# Shaping a nanobody against ClpS

We begin with a 119-residue nanobody that has no dependable predicted way of sitting on its target, the bacterial ATP-dependent Clp protease adapter protein ClpS. Every structure and binding change here comes from computation, not from an experiment.

Target sequence: MSDRKLSTREDADVLLEEELKEPRRFRVLLHNDDYTSMDFVVAVLIDIFRKSREQAMSIMLSVHEKGIGVCGVYTAEVAETKVAMVHARARAEGFPLRCSMEEV

Starting nanobody: DVQLVESGGGLVQAGGSLRLSCAASGFTSDNYNLYWGRQAPGKGREWVSGILWRSGLTYYADSVKGRFTISRDNAKNTLYLQMNNLKPEDTALYYCARARWGSRRNEYWGQGTQVTVSS

Modelled complex:
């Protein structure tokens, strides 16, 4: 009945501070273009974003249909790394694939 | 000079089956994928199922999973759609399309084959 009152005000303040310290989150997005192959996009989603084959196909088709698709949500540093990995891999294959990030 | 010719449509009762064919002629490179789309009266186009050229990975719209099966015969350059347990909401013009990812300019599609499912 009073187990909610086991915490002191100091404990509640610590929990609030920890909640307020949660890292900012970013969506990583793929954008369609006229030249990147569907097979390459699926490979990127599996290898870089660790999607299952079914998830990768779904995201790839969403980008085909809507122009843009979400690959995942990450902290800023991880999102930046994944964007860079996508661009490096795409350019090595001669594809103009564009990847971006935006805060959730 | 890519040509896509669909066939196999018709009138069928709910619960029935149809097999659609798409004969592709001309050149197809590994930059292209073939898929089935459909357009119901008064609605926009939706894709139904496709096969990736290099990997052979298939995909299906949620509304047709478990009922439709896509396949291809590379020697005949022909794409198939086996449609089972058809429902009235499957009524549509079904078309075969060829596209690169994201490319509307290079999307080629046939005139389609009508599928009508009566209740």

Residues are numbered sequentially along each chain, not by an antibody scheme. Each variant is built on the best design so far, the current lead.

## 1. S55F and A99R

Judge S55F in CDR2 with A99R in CDR3: does binding drop? Yes, it is predicted to drop. Neither this variant nor the starting design is placed reliably, so contacts cannot tell us why. We keep the starting design.

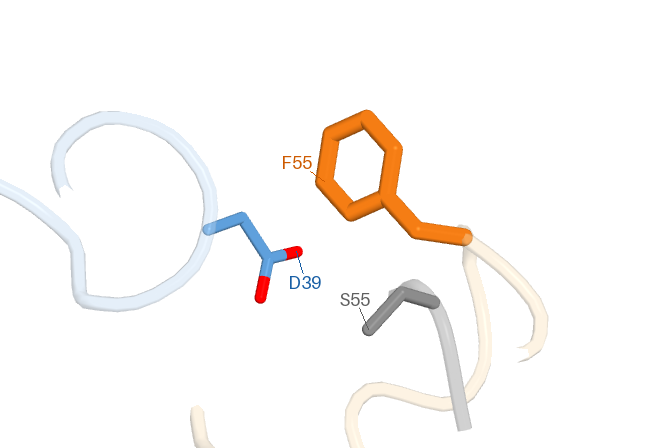
S55F near target Asp39, with the old side chain gray, the new one orange and target residues blue. Each close-up shows one of several predicted models, with close polar atoms joined by dashes; a bond that most other predictions lack is treated as absent in the text.

## 2. L57R and W101I

Gain, loss or no change from L57R and W101I? A predicted loss. CDR2 acquires a charge and CDR3 gives up an aromatic ring, but the placement remains too uncertain to interpret.

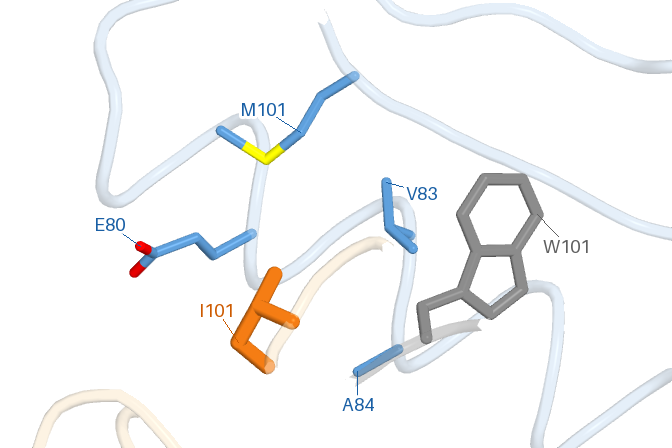
W101I near target Glu80, Val83, Ala84 and Met101, with the old binder overlaid on the new pose.

## 3. N33D and S55F

Can we order N33D in CDR1 with S55F without worrying about losing binding? No, predicted binding falls. Both variants containing Phe55 have now lost ground, but neither isolates it or offers a trustworthy structure.

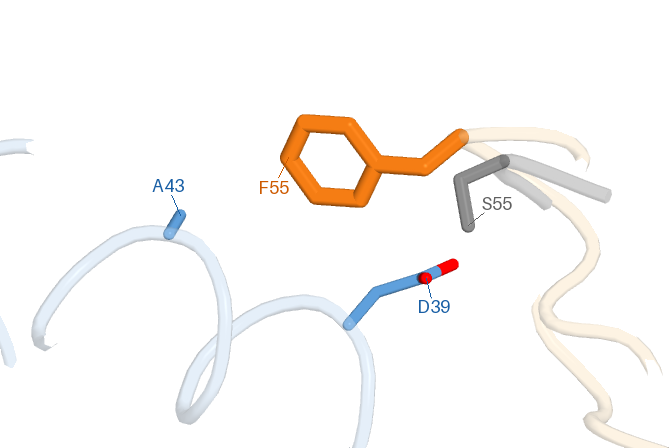
S55F near target Asp39 and Ala43.

## 4. W101F

Does binding drop with W101F in CDR3? No, it is predicted to climb, and this becomes the current lead.

The nanobody now settles into a defined position. Its Phe101 nestles among target Asn32, Thr36, Val41, Met60, Val63, His64 and Leu97, while its backbone hydrogen-bonds to Thr36 and His64. A phenyl ring plausibly fits this largely hydrophobic pocket better than bulky tryptophan. Isoleucine is smaller too, but lacks the ring and came only with L57R.

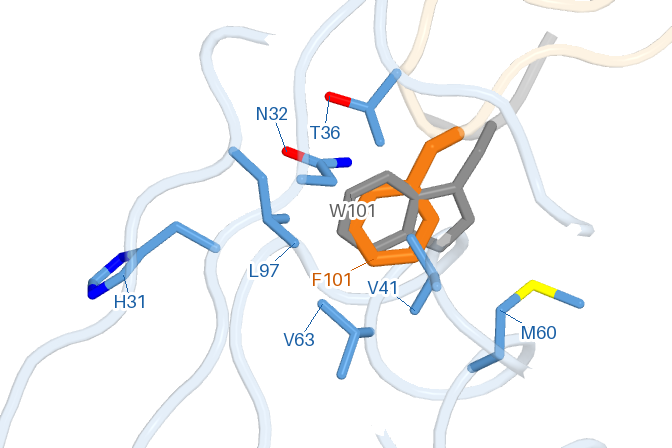
W101F among target His31, Asn32, Thr36, Val41, Met60, Val63 and Leu97.

## 5. R54Q

Gain, loss or no change from R54Q in CDR2? A computed gain, which we carry forward. Glutamine, like arginine, rests against target Asp39 and hydrogen-bonds to it through the backbone. These unchanged contacts do not explain the improvement, but notice that the arginine had no salt bridge to lose.

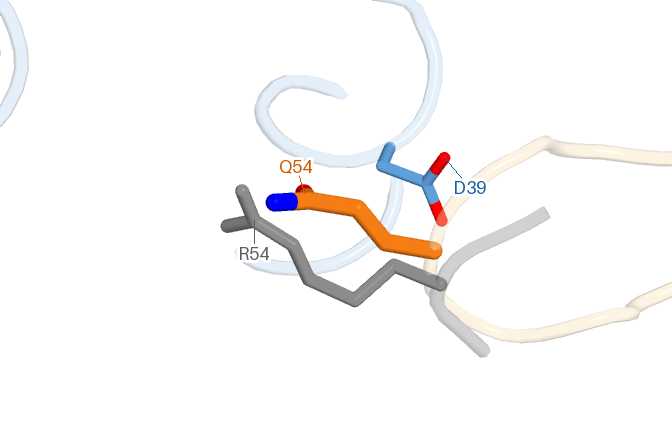
R54Q beside target Asp39.

## 6. W53A, L57I and E107D

Is it safe to order W53A, L57I and E107D together? No, binding is expected to weaken.

In CDR2, Trp53 has a backbone hydrogen bond to target Asp39, whereas Ala53 only grazes it. Ile57 retains leucine's contacts with target Arg53 and Met57. In CDR3, Asp107 turns a glancing contact with target His64 into a hydrogen bond, while binder Phe101 loses its packing there. We cannot apportion the blame.

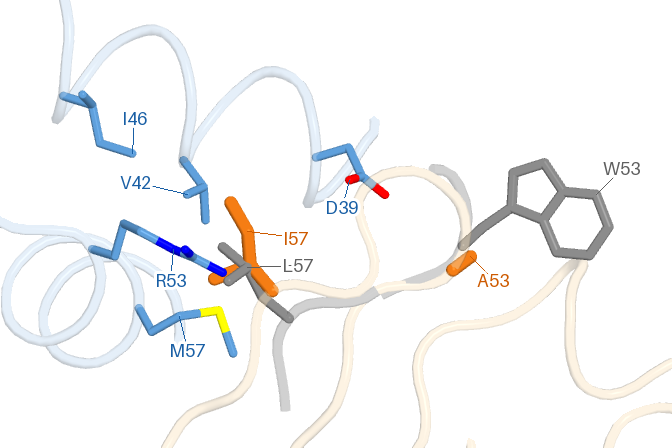
L57I and W53A with target Asp39, Val42, Ile46, Arg53 and Met57.

## 7. N33D and Q54S

Consider N33D with Q54S: does binding drop? Yes, modelled binding declines.

Binder Asn33 lies against target Met38. Asp33 instead hydrogen-bonds to the target backbone at Met38 and Asp39, but brings its negative charge close to that of Asp39. Binder Ser54 keeps the backbone bond to Asp39 and loses glutamine's packing. Repulsion, lost packing or both could be responsible.

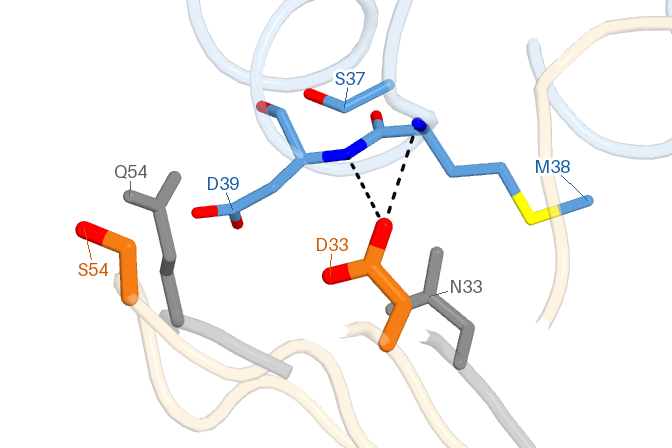
N33D and Q54S with target Ser37, Met38 and Asp39.

## 8. N33A and A99L

Do N33A and A99L bring a gain, a loss or no change? A large predicted gain, and both join the current lead.

Binder Ala99 scarcely reaches target Met38, but Leu99 presses against both Met38 and His64. Meanwhile, binder Ala33 gives up most of asparagine's contact with Met38. The pair may work by giving that methionine a hydrophobic neighbor in place of a polar one, though neither substitution is tested alone. Binder Asn31, Tyr35 and Phe101 also pick up target Ser37, Leu61 and His31, respectively.

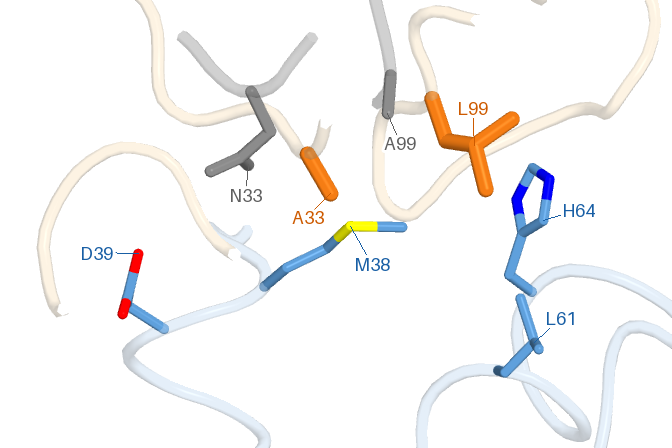
A99L and N33A with target Met38, Asp39, Leu61 and His64.

## 9. Y59W and L99I

Can we order Y59W with L99I and count on keeping our binding? No, the prediction is a drop.

In CDR2, Trp59 keeps tyrosine's contact with target Met57 but trades Ser58 for Glu54. Binder Ile99 still meets target Met38 and His64. Elsewhere, binder Ser55 loses its backbone hydrogen bond to target Asp39, so the new shapes may disturb how CDR2 sits.

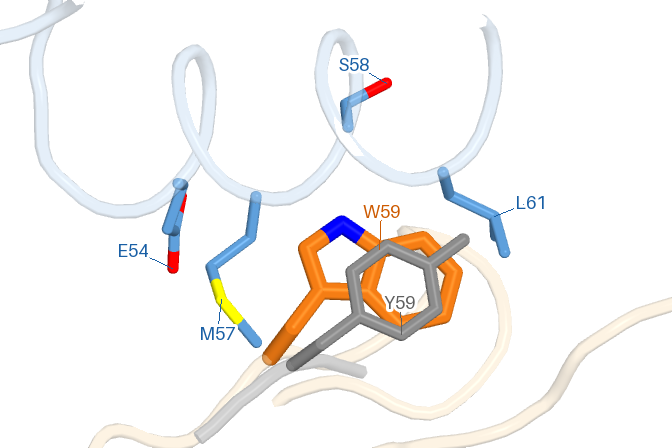
Y59W with target Glu54, Met57, Ser58 and Leu61.

## 10. L99F and E107S

Judge L99F with E107S: does binding fall? Yes, computed binding falls.

Binder Phe99 reaches beyond leucine's partners to target Met60 and Leu61. In the current lead, Glu107 both hydrogen-bonds to and leans on target His64; serine keeps only the bond. Backbone bonds from binder Ser55 to target Asp39 and binder Gly102 to target His64 disappear. Extra packing in one place apparently does not repay these losses.

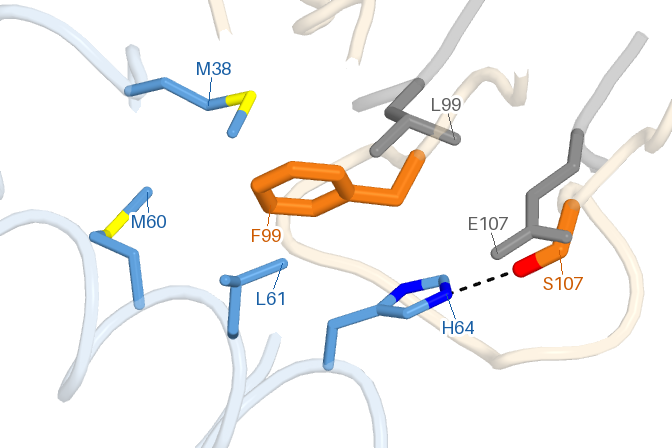
L99F and E107S with target Met38, Met60, Leu61 and His64.

## 11. S29F, S55T and L99I

Gain, loss or no change from S29F, S55T and L99I? A large predicted loss.

CDR1 position 29 makes no lasting target contact either way, and binder Ile99 keeps leucine's partners. Binder Ser55, however, holds target Asp39 through both backbone and side chain, while Thr55 merely brushes it. Threonine's extra methyl may spoil that geometry, although the other substitutions could contribute.

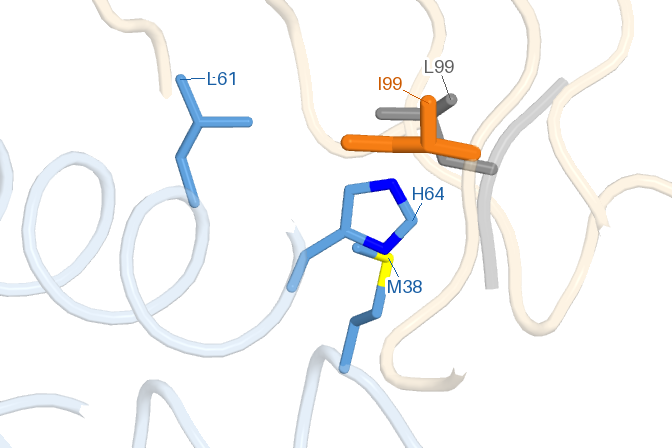
L99I with target Met38, Leu61 and His64.

## 12. L57I

Can we order L57I alone without risking binding? No, it is expected to weaken. Binder Leu57 rests on target Arg53, and isoleucine adds Met57, so the contacts leave the loss unexplained. Touching more of the target need not mean fitting it better.

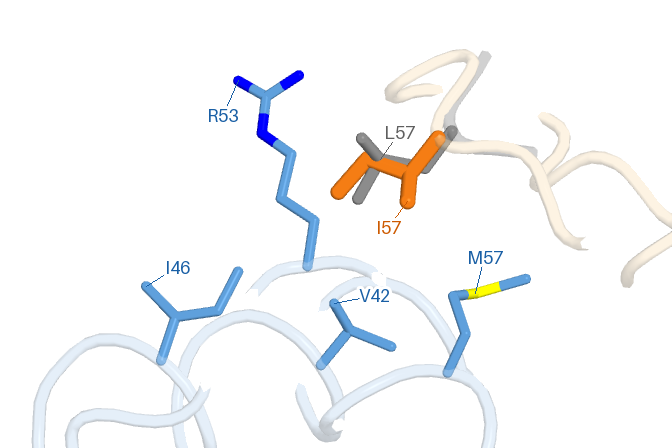
L57I with target Val42, Ile46, Arg53 and Met57.

## 13. W53A

Take W53A by itself: does binding drop? Yes, predicted binding drops sharply. In the current lead, Trp53 has no persistent contact with ClpS, and neither does its replacement. Perhaps the large ring supports the shape of the binding loops, a role that target contacts would not reveal.

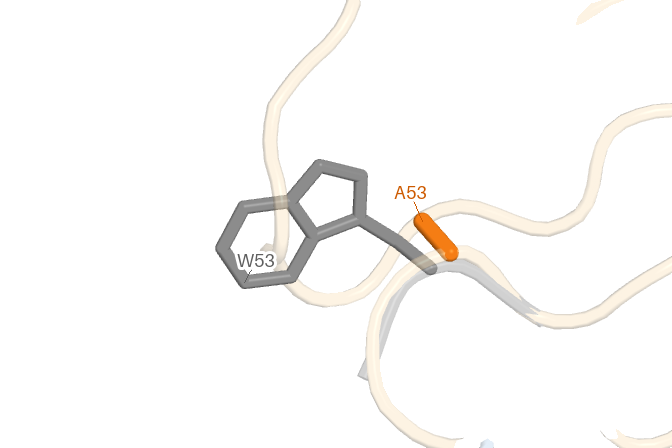
W53A, with no target residue near enough to draw.

## 14. E107D

Gain, loss or no change from E107D alone? A large computed loss.

Aspartate preserves the charge and the hydrogen bond to target His64 but, being one carbon shorter, loses the packing. Binder Ser55 also loses its backbone bond to target Asp39, and binder Phe101 its contact with target His31. Glutamate's reach seems useful here, consistent with the variant containing Ser107.

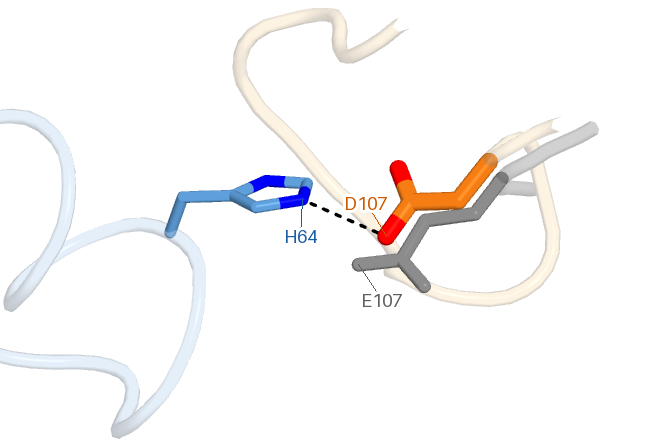
E107D beside target His64.

## 15. N31Q, S55Y and G102N

Can we order N31Q, S55Y and G102N without concern? No, modelled binding falls steeply.

In CDR1, Gln31 exchanges packing against target Ser37 for a faint touch on Asp39. Binder Tyr55 lies against Asp39 without serine's hydrogen bonds. In CDR3, Gly102 bonds through its backbone to target Asp33 and His64; Asn102 bonds to Asp33 and Thr36 and contacts Asn32, Val41 and Val63. It may therefore crowd binder Phe101's pocket, though we cannot separate these effects.

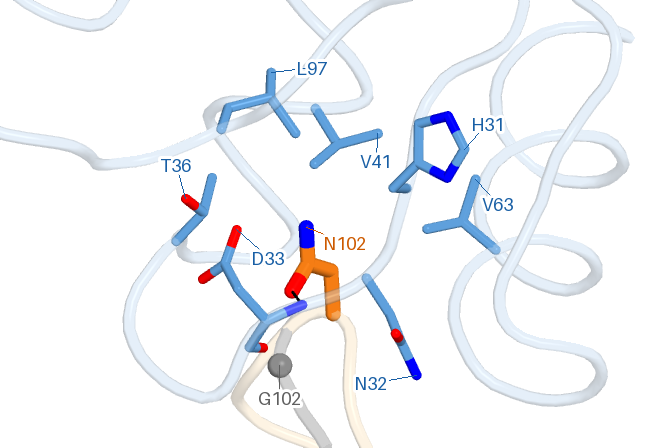
G102N with target His31, Asn32, Asp33, Thr36, Val41, Val63 and Leu97, the old binder overlaid on the new pose.

## 16. N31Y, L57I and E107D

Judge N31Y, L57I and E107D together: does binding drop? No, it is predicted to rise, and all three enter the current lead.

Binder Tyr31 keeps the contact with target Ser37 and extends to Phe95, a natural partner for an aromatic ring. As before, binder Ile57 adds target Met57, and Asp107 retains only its hydrogen bond to target His64. Each of those two hurt alone, which points toward the tyrosine, but without testing N31Y separately we can credit only the combination.

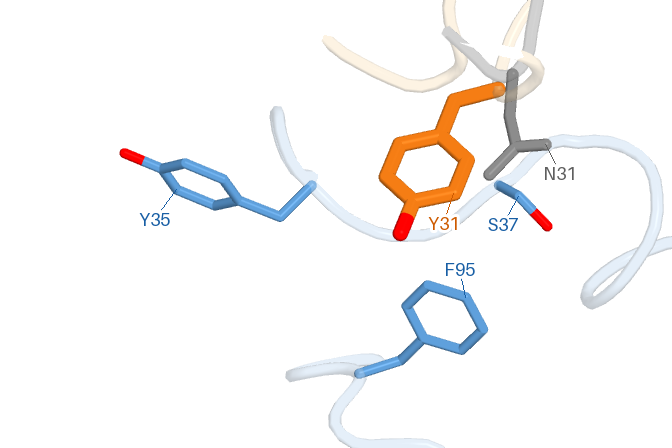
N31Y with target Tyr35, Ser37 and Phe95.

## 17. R100K

Gain, loss or no change from R100K in CDR3? A large predicted loss.

Lysine keeps the positive charge and the backbone hydrogen bond to target His64. Yet binder Tyr31 parts from target Phe95, and binder Phe101 leaves target His31 while picking up Asp33 and Met38. Arginine may help hold the loops in position.

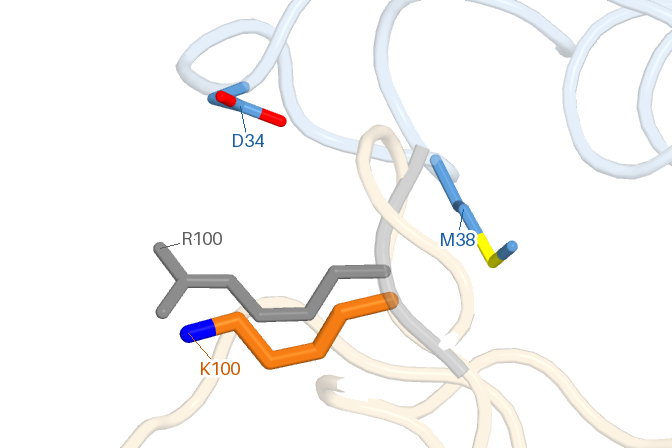
R100K with target Asp34 and Met38.

## What does ClpS want from a binder?

The best design is variant 16, carrying N31Y, N33A, R54Q, L57I, A99L, W101F and E107D. It has a well-defined modelled interface and is predicted to bind far better than the start.

Final sequence: DVQLVESGGGLVQAGGSLRLSCAASGFTSDYYALYWGRQAPGKGREWVSGILWQSGITYYADSVKGRFTISRDNAKNTLYLQMNNLKPEDTALYYCARLRFGSRRNDYWGQGTQVTVSS

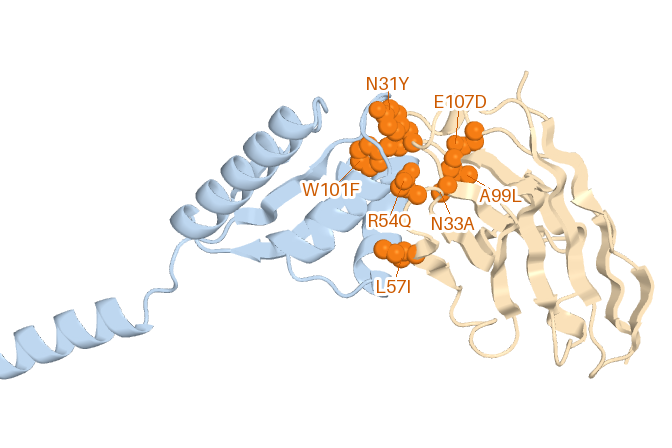
The whole final complex, with the target pale blue, the binder pale orange and side chains that differ from the start as orange spheres.

The predictions favor phenylalanine at binder position 101, in the pocket lined by target Val41, Met60, Val63 and Leu97, with binder Gly102 making backbone bonds alongside. They favor binder Leu99, paired with a small Ala33, against target Met38 and His64, and probably an aromatic residue at 31 reaching target Phe95. Target Asp39 appears best served by the binder's neutral, polar Gln54 and Ser55.

They also favor keeping binder Trp53 and Arg100, whose value direct contacts do not reveal. Ile57 and Asp107 come out ahead only alongside Tyr31; tested singly, the original leucine and glutamate fare better. Combined substitutions suggest avoiding a negative charge beside target Asp39 and extra bulk at binder positions 55 and 102. Finally, do not assume that a conservative swap is harmless: even with charge preserved, predicted binding can fall sharply.